# Reading a Mixed-Charge Groove: A Helical Minibinder on an Acyl-CoA Thioesterase

A protein surface that is part charged and part greasy poses an awkward problem. Oily side chains need neighbors that exclude water, while charged ones need partners of opposite sign, and here the two demands lie within a few residues of each other. The target is an acyl-CoA thioesterase from Acuticoccus, a member of a class of enzymes that cleave the thioester bond of acyl-CoA. The binder is an 87-residue helical minibinder. Everything below, from the shapes of the complexes to the ranking of the variants, comes from computer prediction, and nothing has been measured in a laboratory.

Target sequence: MRDFTKSRIIEWGECDAAGIVYYPHYYMWMDNHFHAFGRSLGVDQRMLKEAYGLLGTPLVDTGCRFRAPATYGDELQVTLVLAAIGTSSLNLHYRFARGDTVTAEGRETRVFVRSEGEGIVTAPIPEDVRAAFTPYLAPVEA

Starting binder sequence: SKEKEILKFLEENAESEEEKKVLKEYKKLIKEDPEYALDILVEAYESAREQGKSEEEIFEYLMDILKINVKILKKARKAKKRKKKKQ

The two are predicted to dock like this:
Amino acid sequence: MRDFTKSRIIEWGECDAAGIVYYPHYYMWMDNHFHAFGRSLGVDQRMLKEAYGLLGTPLVDTGCRFRAPATYGDELQVTLVLAAIGTSSLNLHYRFARGDTVTAEGRETRVFVRSEGEGIVTAPIPEDVRAAFTPYLAPVEA
Amino acid sequence: SKEKEILKFLEENAESEEEKKVLKEYKKLIKEDPEYALDILVEAYESAREQGKSEEEIFEYLMDILKINVKILKKARKAKKRKKKKQ
């Protein structure tokens, strides 16, 4: 099983007046990390549109559990795994850590969509795209 | 560029005909459509380094990604050609 891990340094403007990360940035970091993940596999949003005619991968659910504070200058590792791969959906799990300390755990559920007439409908994950994601599927933990 | 350095690393370590073919096809596809070179090698390399992978493990990881990506890039190229023919 693989994960997608990158480090980032917390910037001054990402913190509130108390010097602690302002929580909406965790959601921005998950979104950025998801798109970096797609780029690392050659299945980013532009490629999904060009190769498969897909409109995007909107969120249908998201959340974070905050475990410890993080502050300006901390180096956070952001680790992504897939908790599940459905017919048209991805369930993503994110771990944010400063060294051995987990600062937050995040989750996203995204669906693949295409245009149909004037609307948007779910679309199956293309076979090659599923193949790119499959190594990142983590075992379910009890 | 960092991507060119990583590609050179892959070429220097490729041994099988399949590995060499994948690299040749990837280079051709991104040369013809540079907008599809989306930092794939840099993003994947940096993630593998963060995980503590050896150079041998990094090579295998990147080659697995490229084998799939070449297929996807070919589909994107075919779709682009069909759009041009309609113009």

The target site combines several surfaces. Near its N-terminus, R2, D3, F4 and K6 place both charges and an aromatic ring side by side. Next come R39, S40, L41 and G42, then M47, E50, A51 and Y52. A C-terminal stretch adds D128, A131, A132, P135 and Y136. The binder meets this surface mainly with two helices. Helix 3 runs along the N-terminal strand and the S40 region, while helix 4 covers L41, M47, D128 and the alanines. A loop residue, Y36, reaches M47 and E50.

## Helix 3 along the N-terminal strand

The first variant is I40N, near the start of the binder's helix 3. It ranks better than the starting design and becomes the current lead. Isoleucine at this position packs against the target's S40 and G42, and asparagine packs against the same two residues. Elsewhere, the binder's E50 gains a hydrogen bond to the backbone of the target's S7, while Y36 loses its hydrogen bond to E50 of the target and the binder's E46 loses a salt bridge with K6. A likely reason for the gain is that a polar side chain suits the neighborhood of a serine better than a purely oily one.

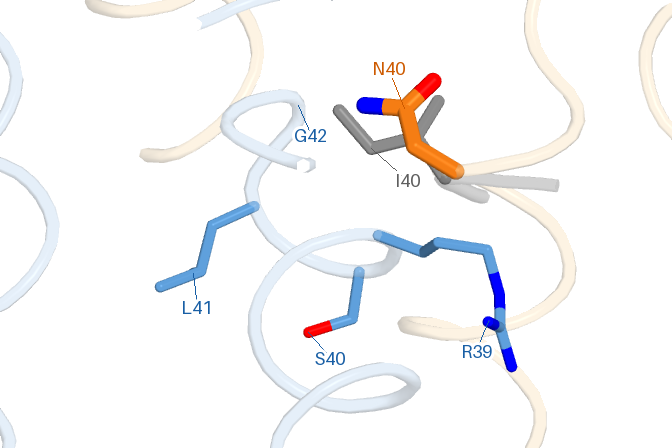
Close-up of I40N, with the old side chain in gray, the new one in orange and the target's R39, S40, L41 and G42 in blue. Throughout, dashed lines are the polar contacts of just the one model drawn; the text follows the consensus of the predictions, so the two can differ.

Further along the same helix, the next swap is Q51E. This variant ranks far worse, and the current lead stays in place. In the lead, the binder's Q51 hydrogen-bonds to both the side chain and the backbone of the target's D3. Glutamate is almost the same size but carries a negative charge, and it sits close to the negative D3 with neither hydrogen bond remaining. Repulsion between like charges probably accounts for much of the drop, although contacts made by the binder's N40, E43 and S47 also weaken.

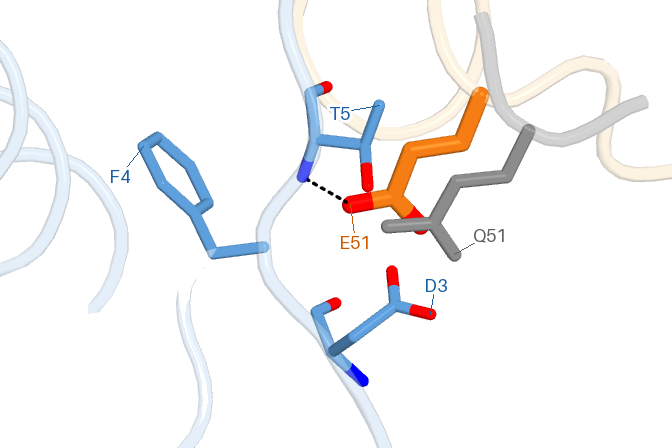
Close-up of Q51E beside the target's D3, F4 and T5.

S47A, one turn back on helix 3, ranks about the same as the current lead, which is therefore kept. The binder's serine packs against F4 of the target and hydrogen-bonds to the backbone of T5. Alanine keeps the packing and gives up the hydrogen bond, and the binder's E50 also stops packing against T5. The level result suggests that this one hydrogen bond contributes little to the prediction.

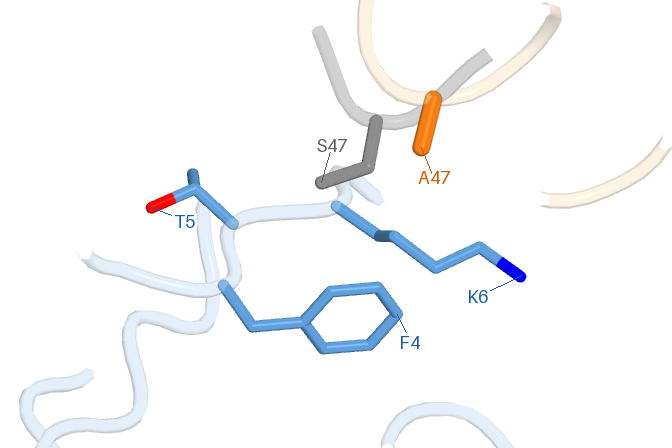
Close-up of S47A beside the target's F4, T5 and K6.

The next swap on this helix is E43A, and its predicted affinity decreases sharply. The lead does not change. Before the swap, the binder's E43 forms salt bridges with K6 and R39 of the target and packs against S40. With alanine there, the model no longer settles on a reliable placement of the binder, so no new contacts can be read. The plainest inference is that alanine leaves two positive target residues without their negative partner.

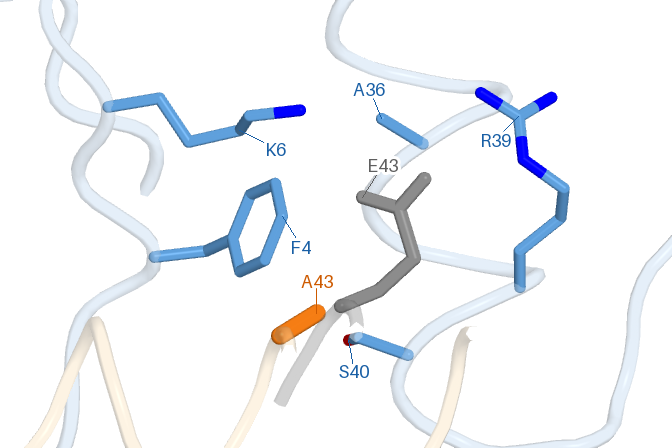
Close-up of E43A, with the target's F4, K6, A36, R39 and S40.

## The loop tyrosine and the far end of helix 4

Y36A alters the loop ahead of helix 3. It ranks worse than the current lead, which carries on unchanged. In that lead, the binder's tyrosine packs against the target's M47. Alanine is too short to keep up any lasting contact with the target, so the loss of a large aromatic surface beside a methionine is a reasonable explanation.

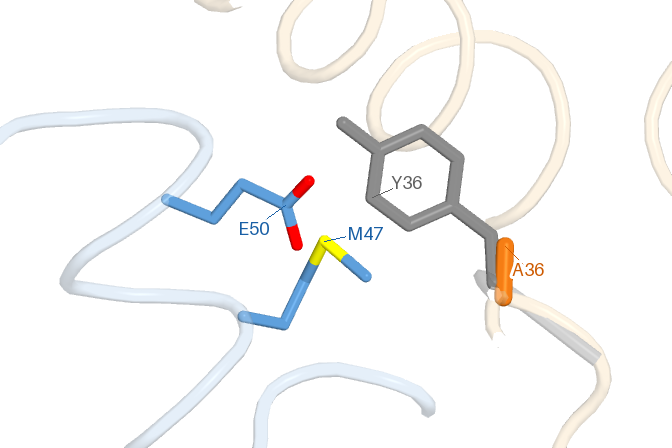
Close-up of Y36A near the target's M47 and E50.

Toward the end of helix 4, the swap is K75W. The variant ranks far worse and is not carried forward. The binder's K75 packs against Y52 of the target and forms a salt bridge with D128. Tryptophan offers a broad aromatic surface but no positive charge, and the predicted complex loses a dependable pose. The missing charge opposite D128 may matter, as may the bulk of the new ring system, and this single variant cannot separate the two.

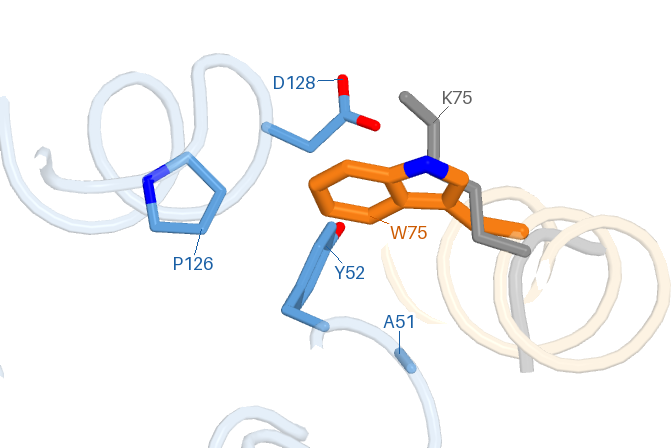
Close-up of K75W, laid onto the earlier design's pose, with the target's A51, Y52, P126 and D128.

## The middle of helix 3, between S40 and Y136

A44Q changes a small residue in helix 3, one position along from E43. Predicted affinity increases, and this variant becomes the current lead. Alanine here makes only slight contact with the target's S40. Glutamine packs against S40 and hydrogen-bonds to both S40 and Y136. The binder's I68 also picks up packing on D128, while its E50 loses contacts with K6 and S7. The new hydrogen bonds, made by a longer polar side chain, are the likeliest source of the improvement.

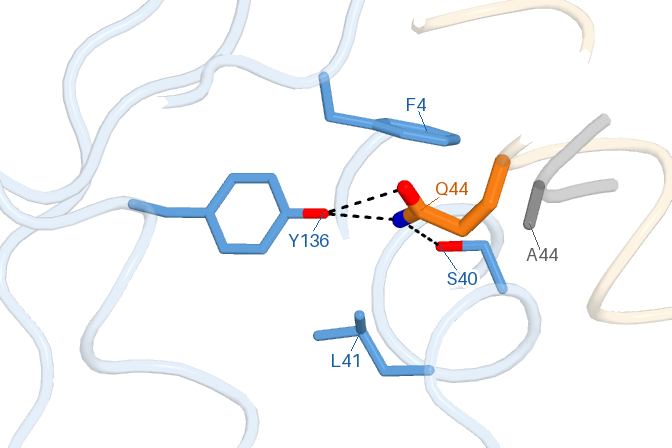
Close-up of A44Q beside the target's F4, S40, L41 and Y136.

The same position is then changed again, to Q44M. This variant ranks far worse, so glutamine remains in the lead. Methionine is similar in length to glutamine, but its side chain is largely nonpolar and is a poor replacement for the hydrogen bonds to S40 and Y136. The model finds no trustworthy placement for the binder. Reach alone therefore seems insufficient here, and polarity appears to matter as well.

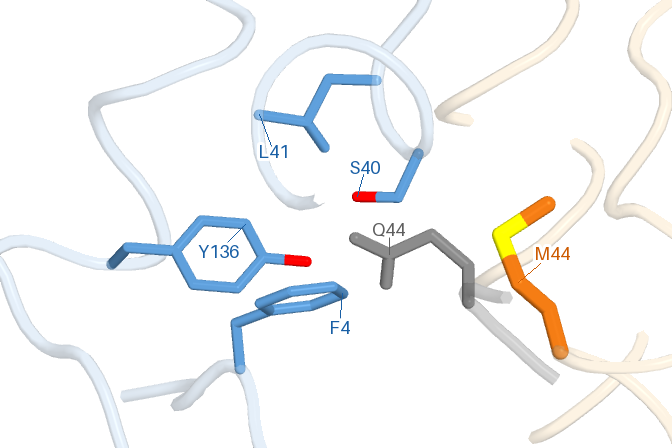
Close-up of Q44M with the target's F4, S40, L41 and Y136.

## Helix 4 over D128 and the alanines

On helix 4, K71R exchanges one positive side chain for another. It ranks about the same as the current lead, which stays as it is. The binder's lysine packs against the target's D128; arginine does so too and adds a salt bridge. That extra contact brings no visible benefit in the ranking, and the contacts do not say why.

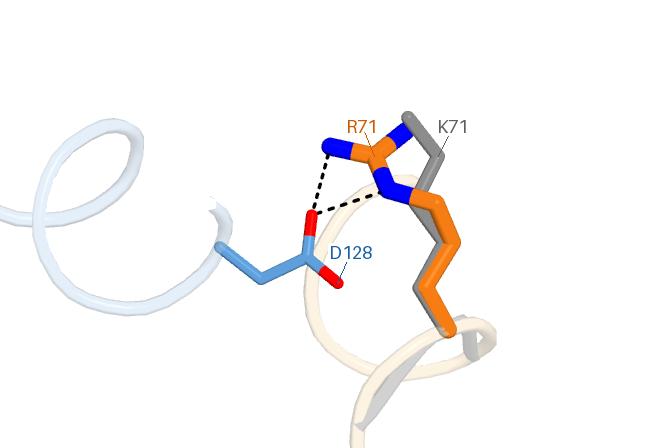
Close-up of K71R beside the target's D128.

I68T lies slightly earlier on the same helix, and the prediction turns far worse. The lead keeps its isoleucine. That side chain packs against D128, A131 and A132 of the target, whereas threonine touches only A132. The binder's N69 also loses a hydrogen bond to the backbone of L41, and new packing by N40 on R39 and by Q44 on F4 does not make up the difference. Threonine is smaller and more polar, which fits poorly with a role that depends on covering the alanines.

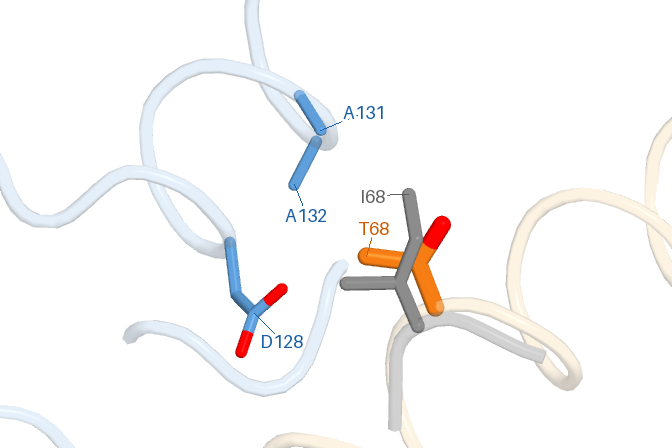
Close-up of I68T over the target's D128, A131 and A132.

## Helix 3 revisited: E43 and S47

E43R returns to the binder's acidic residue and reverses its charge. It ranks far worse, leaving the lead untouched. Glutamate at this point forms a salt bridge with the target's K6. Arginine would set a positive charge among the positive residues K6 and R39, and the predicted binding pose is no longer reliable. Repulsion is the natural inference, and it agrees with the result for alanine at the same position, where the negative charge was simply removed.

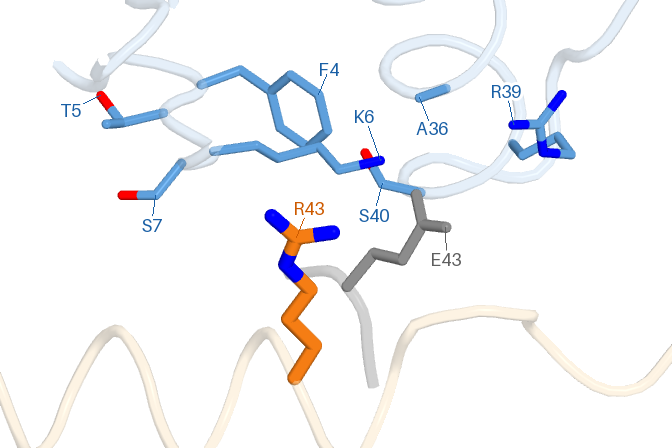
Close-up of E43R among the target's F4, T5, K6, S7, A36, R39 and S40.

S47T adds a single methyl group to a serine that now hydrogen-bonds to the backbone of the target's D3 and T5 and packs against F4. The variant falls far behind the current lead and is set aside. Its complex is not predicted with any confidence. Threonine keeps the hydroxyl, so lost polarity is an unlikely cause; extra bulk in a tight spot is more plausible, especially as the smaller alanine held level here earlier.

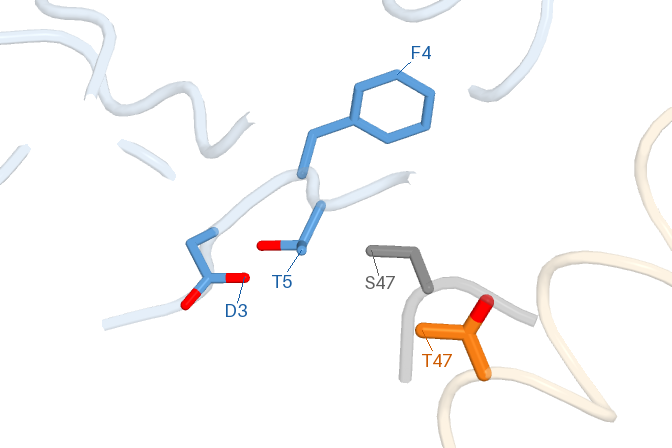
Close-up of S47T beside the target's D3, F4 and T5.

## Along the length of helix 4

E60N sits near the beginning of helix 4, at the edge of the interface. It ranks about the same, and the lead is unchanged. Glutamate only grazes the target's R2, and asparagine does no more. Although the swap removes a negative charge near a positive residue, the contact is probably too slight for that to count.

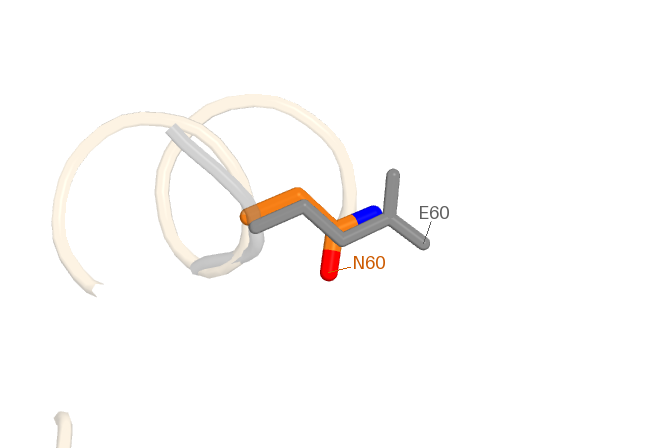
Close-up of E60N, where no target residue is close enough to be drawn.

K71E revisits the lysine near D128 and reverses its charge. Predicted affinity decreases, and lysine stays in the lead. The original side chain packs against the target's D128, while glutamate hardly reaches it. The binder's E50 also loses a hydrogen bond to S7. Two negative charges facing each other offer a simple explanation, consistent with arginine having matched lysine at this position.

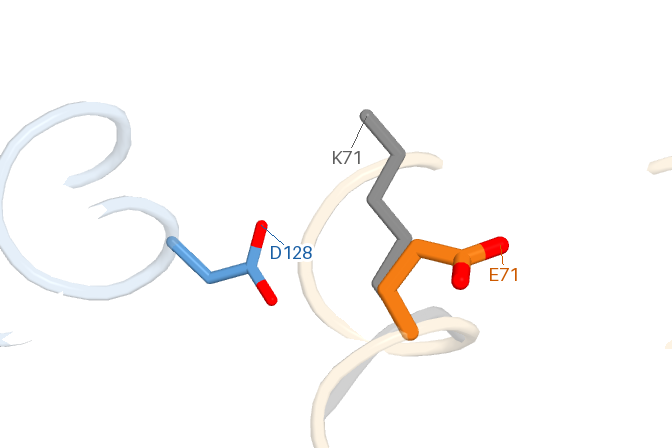
Close-up of K71E beside the target's D128.

L73R places a long, charged side chain where helix 4 meets M47 of the target. The variant ranks about the same as the current lead, so leucine is retained. Both side chains pack against M47, and the swap comes with added contacts from the binder's Y36 to R46 and from E43 and Q44 to F4. Arginine has a long carbon chain of its own, which may let it stand in for leucine against the methionine.

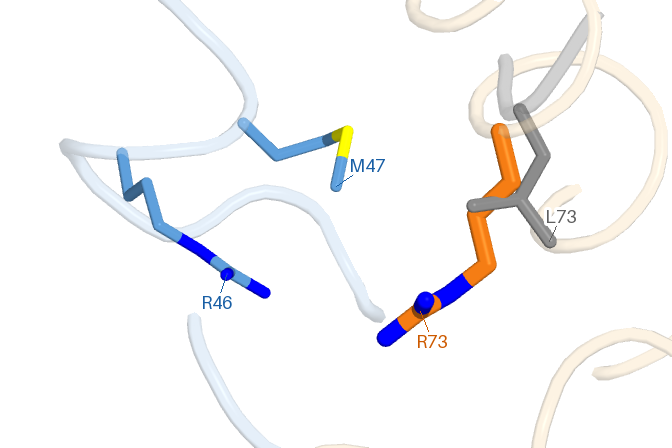
Close-up of L73R near the target's R46 and M47.

The last swap, I65L, is in the first half of helix 4. It ranks better than the current lead and replaces it. Isoleucine and leucine have the same size and oiliness, and both pack against the target's L41. Elsewhere, the binder's K75 gains packing on A51, but S47 loses its contacts with F4 and T5, and E50 loses its hydrogen bond to S7. The listed contacts do not explain the gain; a better fit of the differently branched side chain is possible but unproven.

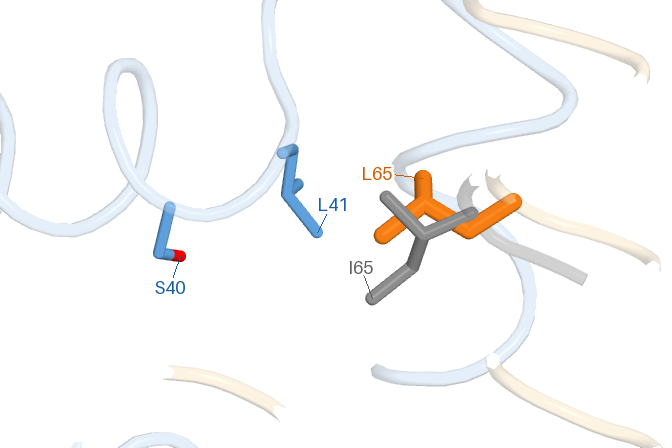
Close-up of I65L beside the target's S40 and L41.

The best design overall is this last lead, which combines I40N, A44Q and I65L. It ranks far better than the starting design, and its interface is predicted with confidence.

Final binder sequence: SKEKEILKFLEENAESEEEKKVLKEYKKLIKEDPEYALDNLVEQYESAREQGKSEEEIFEYLMDLLKINVKILKKARKAKKRKKKKQ

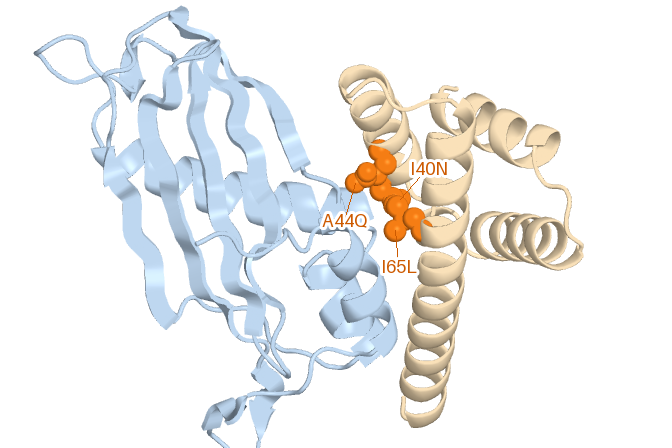
The whole final complex, with the target in pale blue, the binder in pale orange and the side chains that differ from the start as orange spheres.

## What this target wants from a binder

The predictions favor a binder that matches the charges at the rim and keeps its oily residues for the greasy patches. On helix 3, position 43 calls for a negative side chain facing the target's K6, since both alanine and arginine rank far worse. Position 51 favors a neutral, hydrogen-bonding glutamine beside D3, and a negative charge there is best avoided. Position 44 favors a polar side chain long enough to reach S40 and Y136; alanine ranks lower, and methionine much lower. At position 40, asparagine is preferred to isoleucine, and in the final model it hydrogen-bonds to the backbone of S40. Position 47 should stay small, because serine and alanine rank alike while threonine does not.

On helix 4, position 68 needs an oily side chain broad enough to cover A131 and A132. Position 65 also packs on an oily residue, L41, with leucine preferred to isoleucine for reasons that remain unclear. Near D128, position 71 accepts either positive residue but not a negative one. Lysine is the safer choice at 75, where tryptophan ranks far worse. Positions 60 and 73 tolerate the swaps seen here. In the loop, an aromatic residue at 36 is favored over alanine, although its contact with M47 is not among those of the final interface.